# A nanobody against the D-alanyl carrier protein of Kurthia

A phenylalanine sat at one end of this binding site, on a largely helical face of the D-alanyl carrier protein from Kurthia. The binder was a nanobody, a single antibody domain with three variable loops, CDR1 to CDR3. Nothing here was measured: the structures were computed, and each change in binding reflects how a model judged the predicted interface.

Target sequence: MDKEKVIQIIADVCEDDVVLEERDLDLFQEGLLDSFGTINLLVAIEDELGINVPITVFNREEWNTPNNIVMQLEELA

Starting nanobody: QVQLVESGGGLVQAGGSLRLSCAASGRTDSIYIIGWFRQAPGKERDIVAAINFLDGDIYYADSVKGRFTISRDNAKNTVYLQMNSLKPEDTAVYYCNALHDDEDLGEDVLSWGQGTQVTVSS

Backbone model:
Amino acid sequence: MDKEKVIQIIADVCEDDVVLEERDLDLFQEGLLDSFGTINLLVAIEDELGINVPITVFNREEWNTPNNIVMQLEELA
Amino acid sequence: QVQLVESGGGLVQAGGSLRLSCAASGRTDSIYIIGWFRQAPGKERDIVAAINFLDGDIYYADSVKGRFTISRDNAKNTVYLQMNSLKPEDTAVYYCNALHDDEDLGEDVLSWGQGTQVTVSS
């Protein structure tokens, strides 16, 4: 799995390049990701990476940072 | 369970208007969010607009702001996408989706409609 591609997808969804540099930033607490963004993120991950992430698997506690999202996706792939 | 049916697509000249409908049926009171995505030939699905049923919050992609309007008719369980000032780059299959609570599973589920084609000619 291309970790840098995942980070770029997250940055695009959040519409903020801070994601590229601050990979342990809590996206929800910082207001960079919300429910609309979460749906957009999961769609983008499926379309660009071919990984289907059911909405029920995604949660704000374990998928809260760019690095954690990468780690969670590696566990699913 | 929730079923979604899109309608209102078609062929229109640039500068024209269309109104898409996303008719929800089934357990529609379990819906939190309805969104519109679109997929142009050979491209990924892009978010277009979405509405949060709990607080009324609305999202628009930058490419459609000021031209598209999402609205809800609670009585008909229908969400509309009014598309004005259409451009050839708006050509795509438009899908609606719904984030809703599946009470039988005890968890949230994302459901999709079948899509409706919008073609904007120059």

Residues are numbered sequentially along each chain, without an antibody numbering scheme. At the start, the binder's CDR1 and CDR2 surrounded that phenylalanine, the target's F36. CDR3 reached the target's I39, I55 and T56, while the framework lay along its helix from I39 to E48. Each variant was built on, and compared with, the best design so far, called the incumbent.

## 1. I33N + N52M

The binder's I33, in CDR1, rested against the target's S35, F36 and I39, and N52, in CDR2, also met F36. With both swapped, the nanobody was predicted to bind far worse. The model could not place it reliably. A polar amide probably suited this greasy patch less than isoleucine, though methionine may also have crowded the ring.

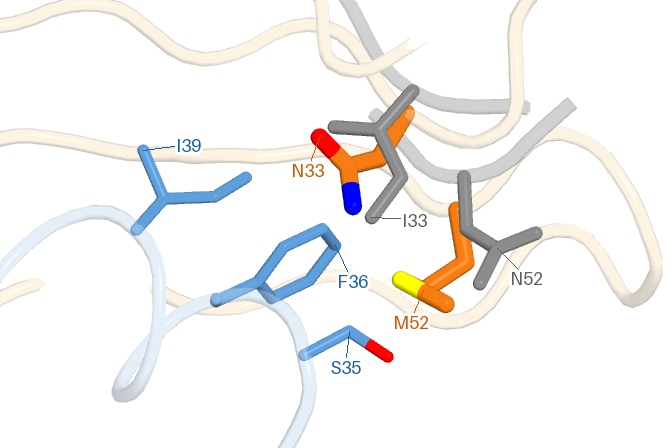
I33N + N52M beside the target's S35, F36 and I39, with old side chains gray, new ones orange and target residues blue. These views use one predicted model apiece and draw its polar contacts as dashes; the description keeps to bonds found in a majority of the models.

## 2. A50T + D57G

A50 and D57, both in CDR2, lay against the target's F36. Predicted binding fell sharply, and no dependable arrangement emerged. Threonine adds a branch and a hydroxyl next to the ring, while glycine removes a side chain and loosens the backbone, so either could have been responsible.

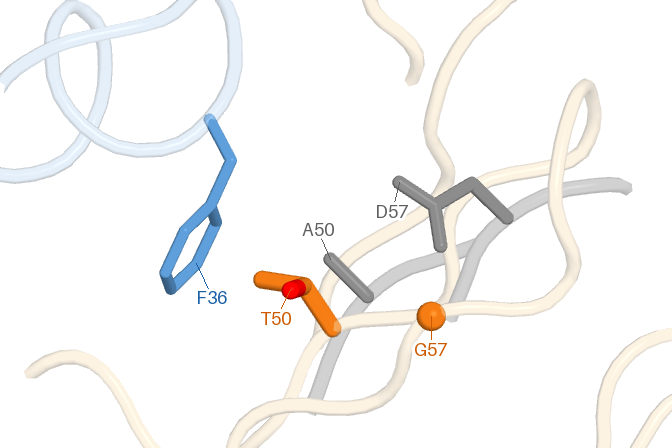
A50T + D57G near the target's F36.

## 3. N52S + N97F

N52 contacted the target's F36, whereas N97, at the base of CDR3, only grazed the target's I39. This variant was predicted to bind better and became the incumbent. S52 kept the contact with F36, and F97 now pressed against I39. Covering a hydrophobic side chain with an aromatic ring is a plausible source of the gain, but the swaps were not tested separately.

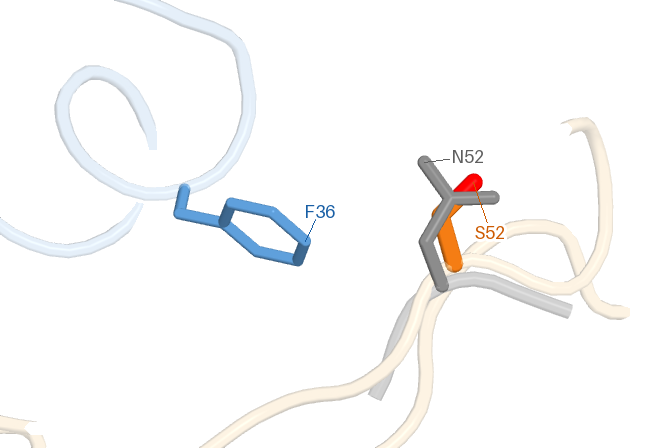
N52S next to the target's F36.

## 4. A50S + F97G

In the incumbent, A50 met the target's F36 and F97 met its I39. The model predicted much weaker binding for this pair and found no convincing complex. Glycine probably left a hollow where the ring had covered I39, and serine brought a polar group to a nonpolar contact.

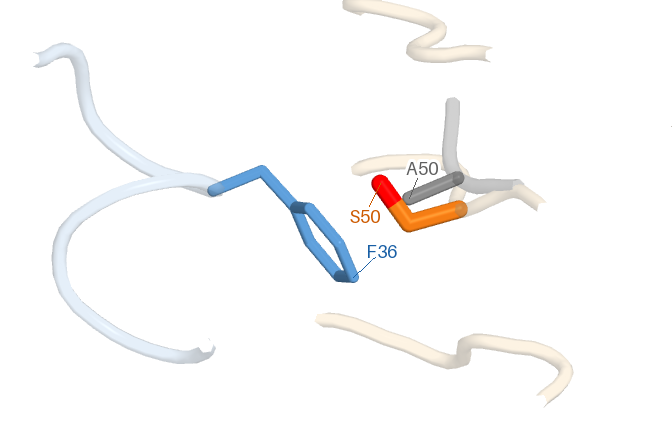
A50S beside the target's F36.

## 5. I33V + S52A

I33 now bridged the target's F36 and I39, with S52 also against F36. The variant was predicted to bind far worse, and its placement became uncertain. Valine is just one carbon short of isoleucine, and alanine is serine without its hydroxyl, which suggests that the fit around F36 depended on fine detail.

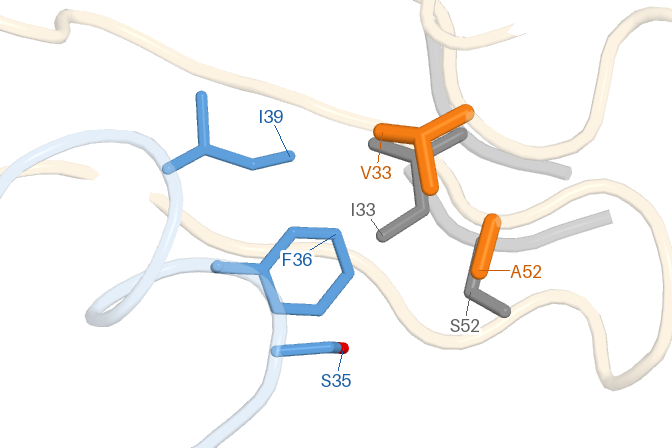
I33V + S52A with the target's S35, F36 and I39.

## 6. A50E + L110E

A50 faced the target's F36, and L110, in CDR3, leaned on the target's I39. A large loss of predicted binding followed, with no trustworthy structure for the complex. Burying a carboxylate against hydrocarbon costs it its water, and the already acidic target may have repelled the added negative charge.

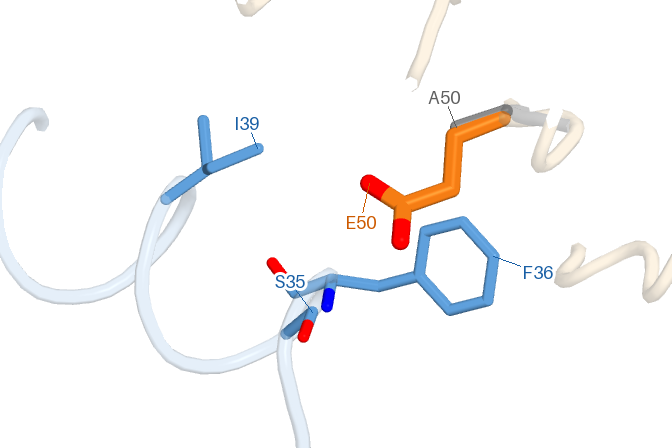
A50E near the target's S35, F36 and I39, with the variant laid onto the earlier design's pose.

## 7. I58T + F97D

I58, in CDR2, only brushed the target's F36, while F97 sat firmly on the target's I39. This nanobody was expected to bind much more weakly, and the model could not settle its position. Exchanging a broad hydrophobic ring for a short acid beside I39 seems the likelier cause, although threonine may have contributed.

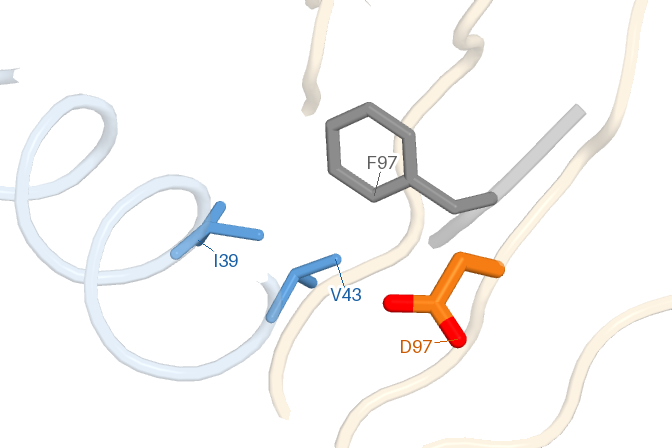
F97D with the target's I39 and V43.

## 8. I58S + L99V

I58 lay at the fringe of the target's F36, and L99, in CDR3, spanned the target's I39 and I55. Binding was predicted to be far worse. V99 still reached both partners, but S58 had no consistent contact. The binder's D57 also left F36, and its L110 left I39. The smaller side chains may have given their neighbours less support.

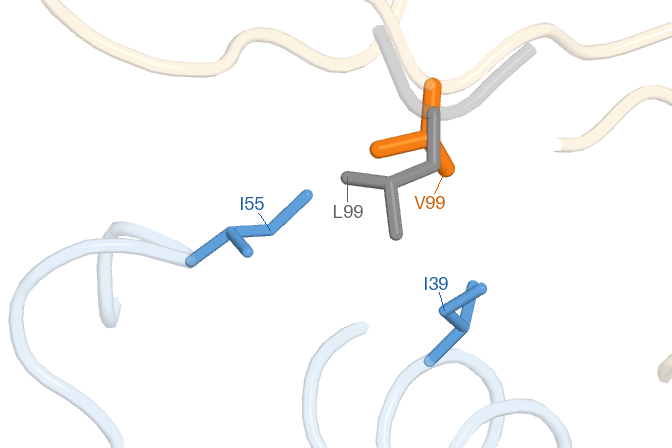
L99V with the target's I39 and I55.

## 9. I51N + Y59R

Within CDR2, I51 skimmed the target's F36 and Y59 lay against it. The pair lowered predicted binding greatly. Yet N51 kept its light touch, and R59 both met F36 and formed a salt bridge with the target's D34. That bridge evidently did not offset the cost, perhaps from losing tyrosine's ring or from putting a polar residue at a position that usually faces the nanobody's core.

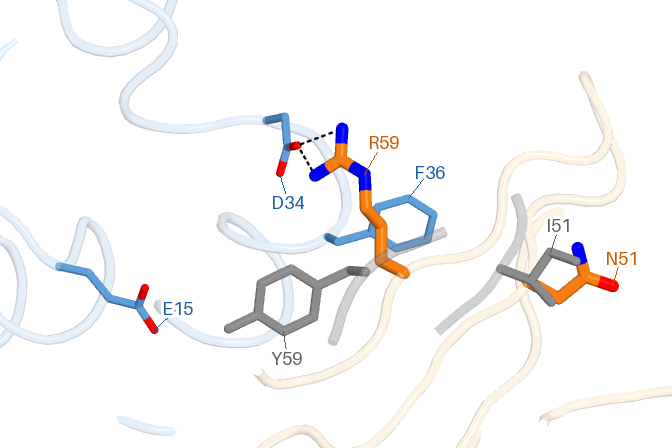
I51N + Y59R with the target's E15, D34 and F36.

## 10. I33M + D57M

I33 touched the target's F36 and I39, and D57 touched F36. With two methionines, the variant was predicted to bind far worse. M33 merely grazed S35 and I39, and M57 found no lasting partner. The binder's I47 gained a contact with I39, but L99 and L110 lost theirs, and S52 left F36. Flexible hydrophobic chains apparently could not reproduce the original fit.

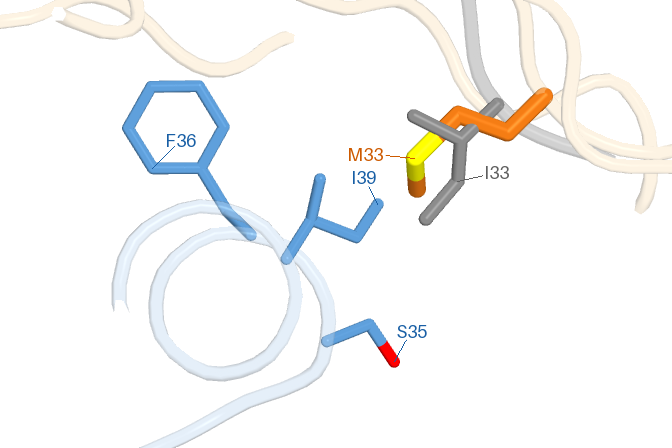
I33M beside the target's S35, F36 and I39.

## 11. A50F + Y59V

A50 and Y59 both bordered the target's F36. The computed outcome was much weaker binding, without a reliable docking arrangement. Moving an aromatic ring from position 59 to position 50 probably crowded F36 in one place and uncovered it in another.

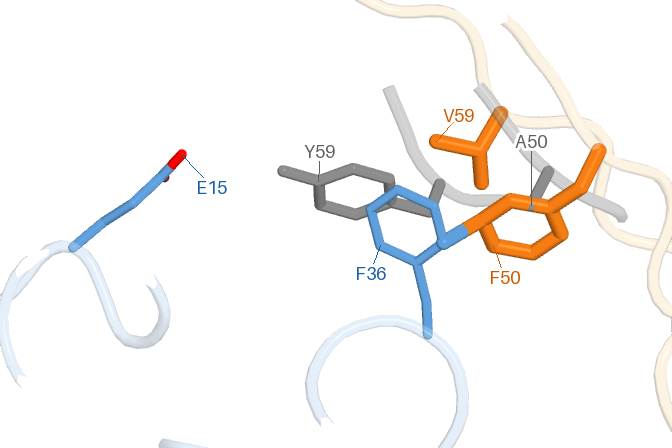
A50F + Y59V with the target's E15 and F36.

## 12. I33F + I58A

I33 lay across the target's F36 and I39, while I58 made only glancing contact with F36. Predicted binding dropped steeply. F33 rested on the target's S35 instead, A58 had no stable contact, and the binder's S52 and D57 both came away from F36. The larger ring may have displaced CDR2, or alanine may have left that loop poorly supported.

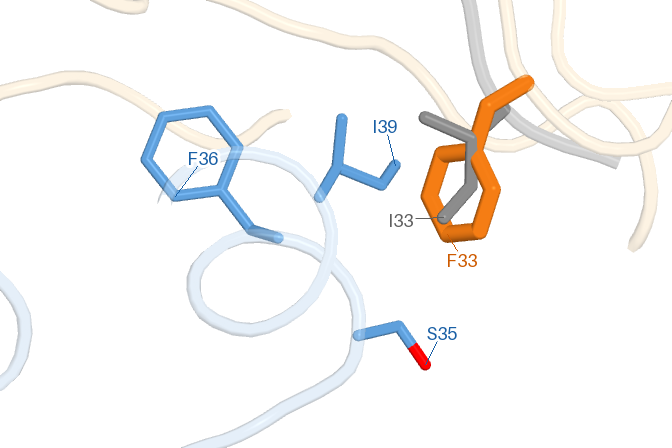
I33F near the target's S35, F36 and I39.

## 13. I58R + L99V

I58 was marginal to the target's F36, and L99 contacted the target's I39 and I55. This variant was predicted to bind worse, though less severely than variant 8, which differed only in having serine at 58. R58 still brushed F36 and D57 kept its contact, so arginine's long stem may have stood in better for isoleucine. V99 retained both partners, but L110 again lost I39, pointing to the shared L99V as the cause of that slip.

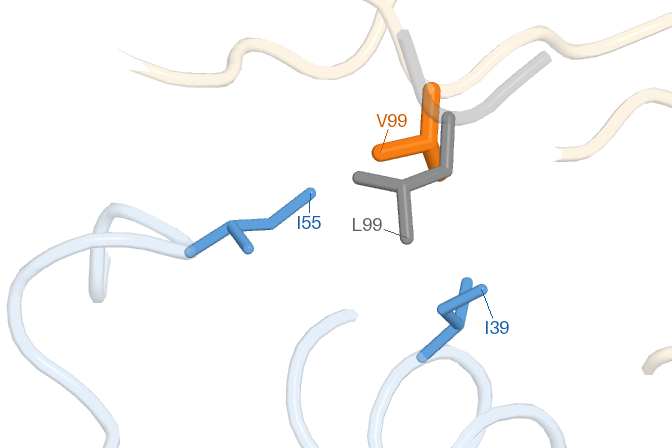
L99V alongside the target's I39 and I55.

## 14. A50D + Y59F

The old residues, A50 and Y59, each met the target's F36. The model expected far poorer binding and could not position the nanobody with confidence. Phenylalanine preserved the ring at 59, so suspicion fell mainly on the charge at 50. Every replacement of that alanine had been larger, and each had accompanied an uncertain complex.

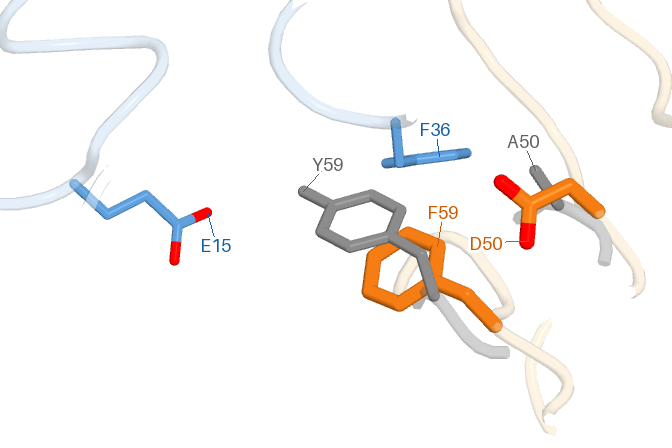
A50D + Y59F with the target's E15 and F36.

## 15. I33V + D108E

I33 contacted the target's F36 and I39, and D108, in CDR3, lightly touched the target's I55 and T56. Together the swaps were predicted to weaken binding greatly. E108 behaved much as aspartate had, but V33 reached only F36, and the binder's S52 lost that ring. Considered alongside variant 5, this suggested that valine was too short to bridge both hydrophobic partners.

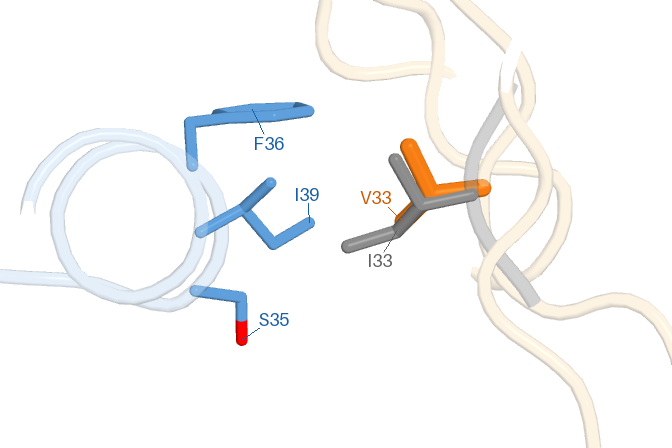
I33V with the target's S35, F36 and I39.

## 16. Y59L + E107D

Y59 rested on the target's F36, and E107, in CDR3, on the target's T56. The result was predicted to bind far worse. Both new residues kept those partners, although the binder's framework residue F37 lost the target's N40. Shorter side chains may have shifted the fit, but the contacts did not explain so large a drop.

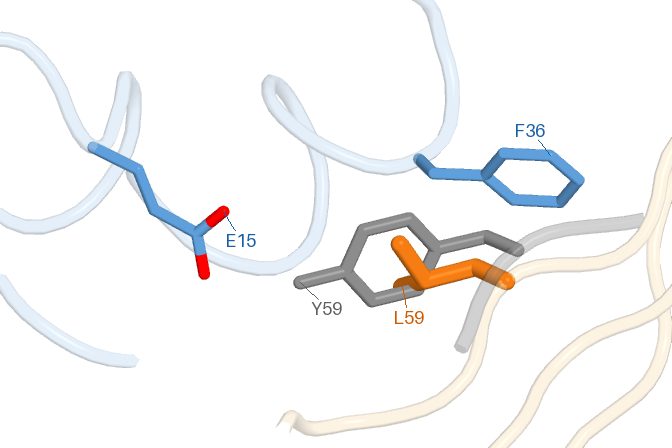
Y59L with the target's E15 and F36.

## 17. F97Y + L110R

F97 and L110 both covered the target's I39. Predicted binding was much poorer, and no credible complex formed. An added hydroxyl and a positive charge probably suited this hydrophobic patch badly. Since the L110E variant had fared similarly, neither sign of charge looked welcome at 110, even on an acidic target.

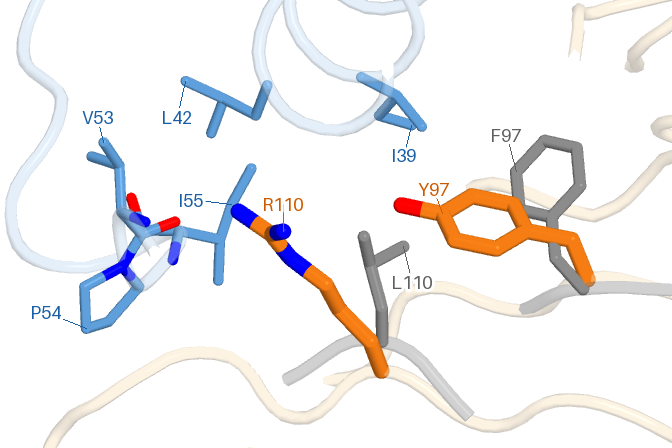
F97Y + L110R near the target's I39, L42, V53, P54 and I55, with the variant laid onto the earlier design's pose.

## 18. I51M + D101Y

I51 just reached the target's F36, and D101, in CDR3, had no regular contact with the target. The variant was predicted to bind better and took over as incumbent. M51 still only skimmed F36 and Y101 gained no steady partner, so the contacts left the improvement unexplained. Methionine, hydrophobic unlike the earlier asparagine, may have supported CDR2, or removing an acid may have eased repulsion from the target.

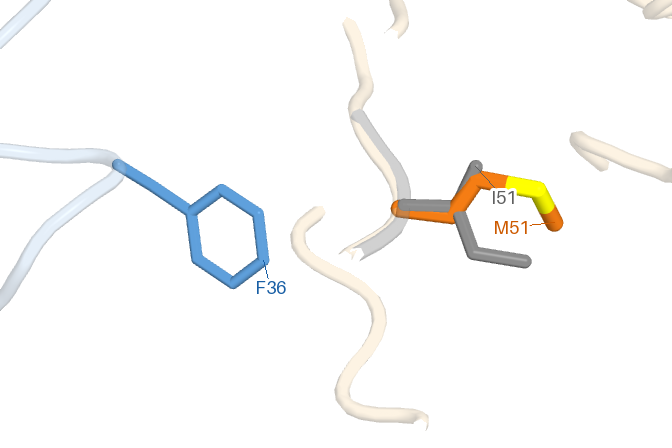
I51M near the target's F36.

## 19. S52L + V109H

S52 sat against the target's F36, while V109, in CDR3, grazed the target's I55. Relative to the new incumbent, this pair was predicted to bind worse. L52 still met F36 and H109 still grazed I55, but the binder's D57 lost F36. Leucine may have crowded out that neighbour, although a cost from histidine could not be excluded.

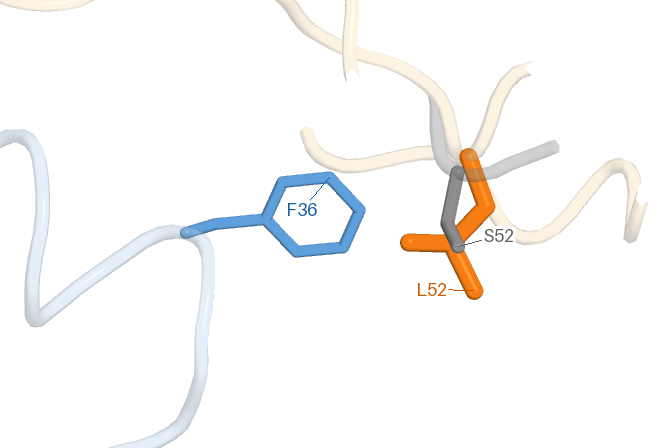
S52L beside the target's F36.

## The final design

The best design was variant 18, which carried I51M + N52S + N97F + D101Y. It was predicted to bind far better than the starting nanobody, and its interface was modelled with confidence.

Final nanobody: QVQLVESGGGLVQAGGSLRLSCAASGRTDSIYIIGWFRQAPGKERDIVAAMSFLDGDIYYADSVKGRFTISRDNAKNTVYLQMNSLKPEDTAVYYCFALHYDEDLGEDVLSWGQGTQVTVSS

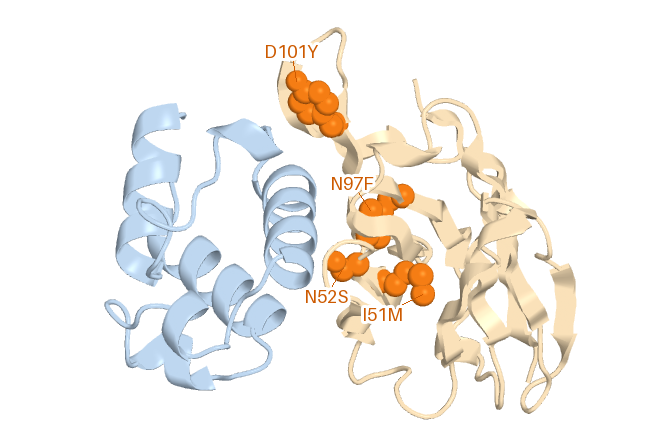
The whole final complex, with the target pale blue, the binder pale orange and side chains that differ from the start as orange spheres.

## What this target wants from a binder

The predictions favored a close fit around the target's F36 and I39, though paired swaps left each position's share uncertain. Around F36, they favored isoleucine at binder position 33, which also reached I39, along with a tiny alanine at 50, a small serine at 52, aspartate at 57 and tyrosine at 59. Nearby, methionine at 51 and isoleucine at 58 may have supported the loop. Over I39, they favored hydrophobic cover from F97, L99 and L110, with L99 extending to the target's I55 and E107 meeting its T56.

The framework supplied the rest and was never varied. The binder's F37 and W112 covered the target's V43, the backbone hydrogen bond from I47 involved the target's N40, and R45 formed salt bridges with the target's E46 and D47.

The predictions argued against enlarging position 50, reshaping 33, shortening 58 or 99, and placing charge at 50, 97 or 110. On this site they favored side chains of the right shape over merely similar chemistry, and a new salt bridge did not guarantee a gain.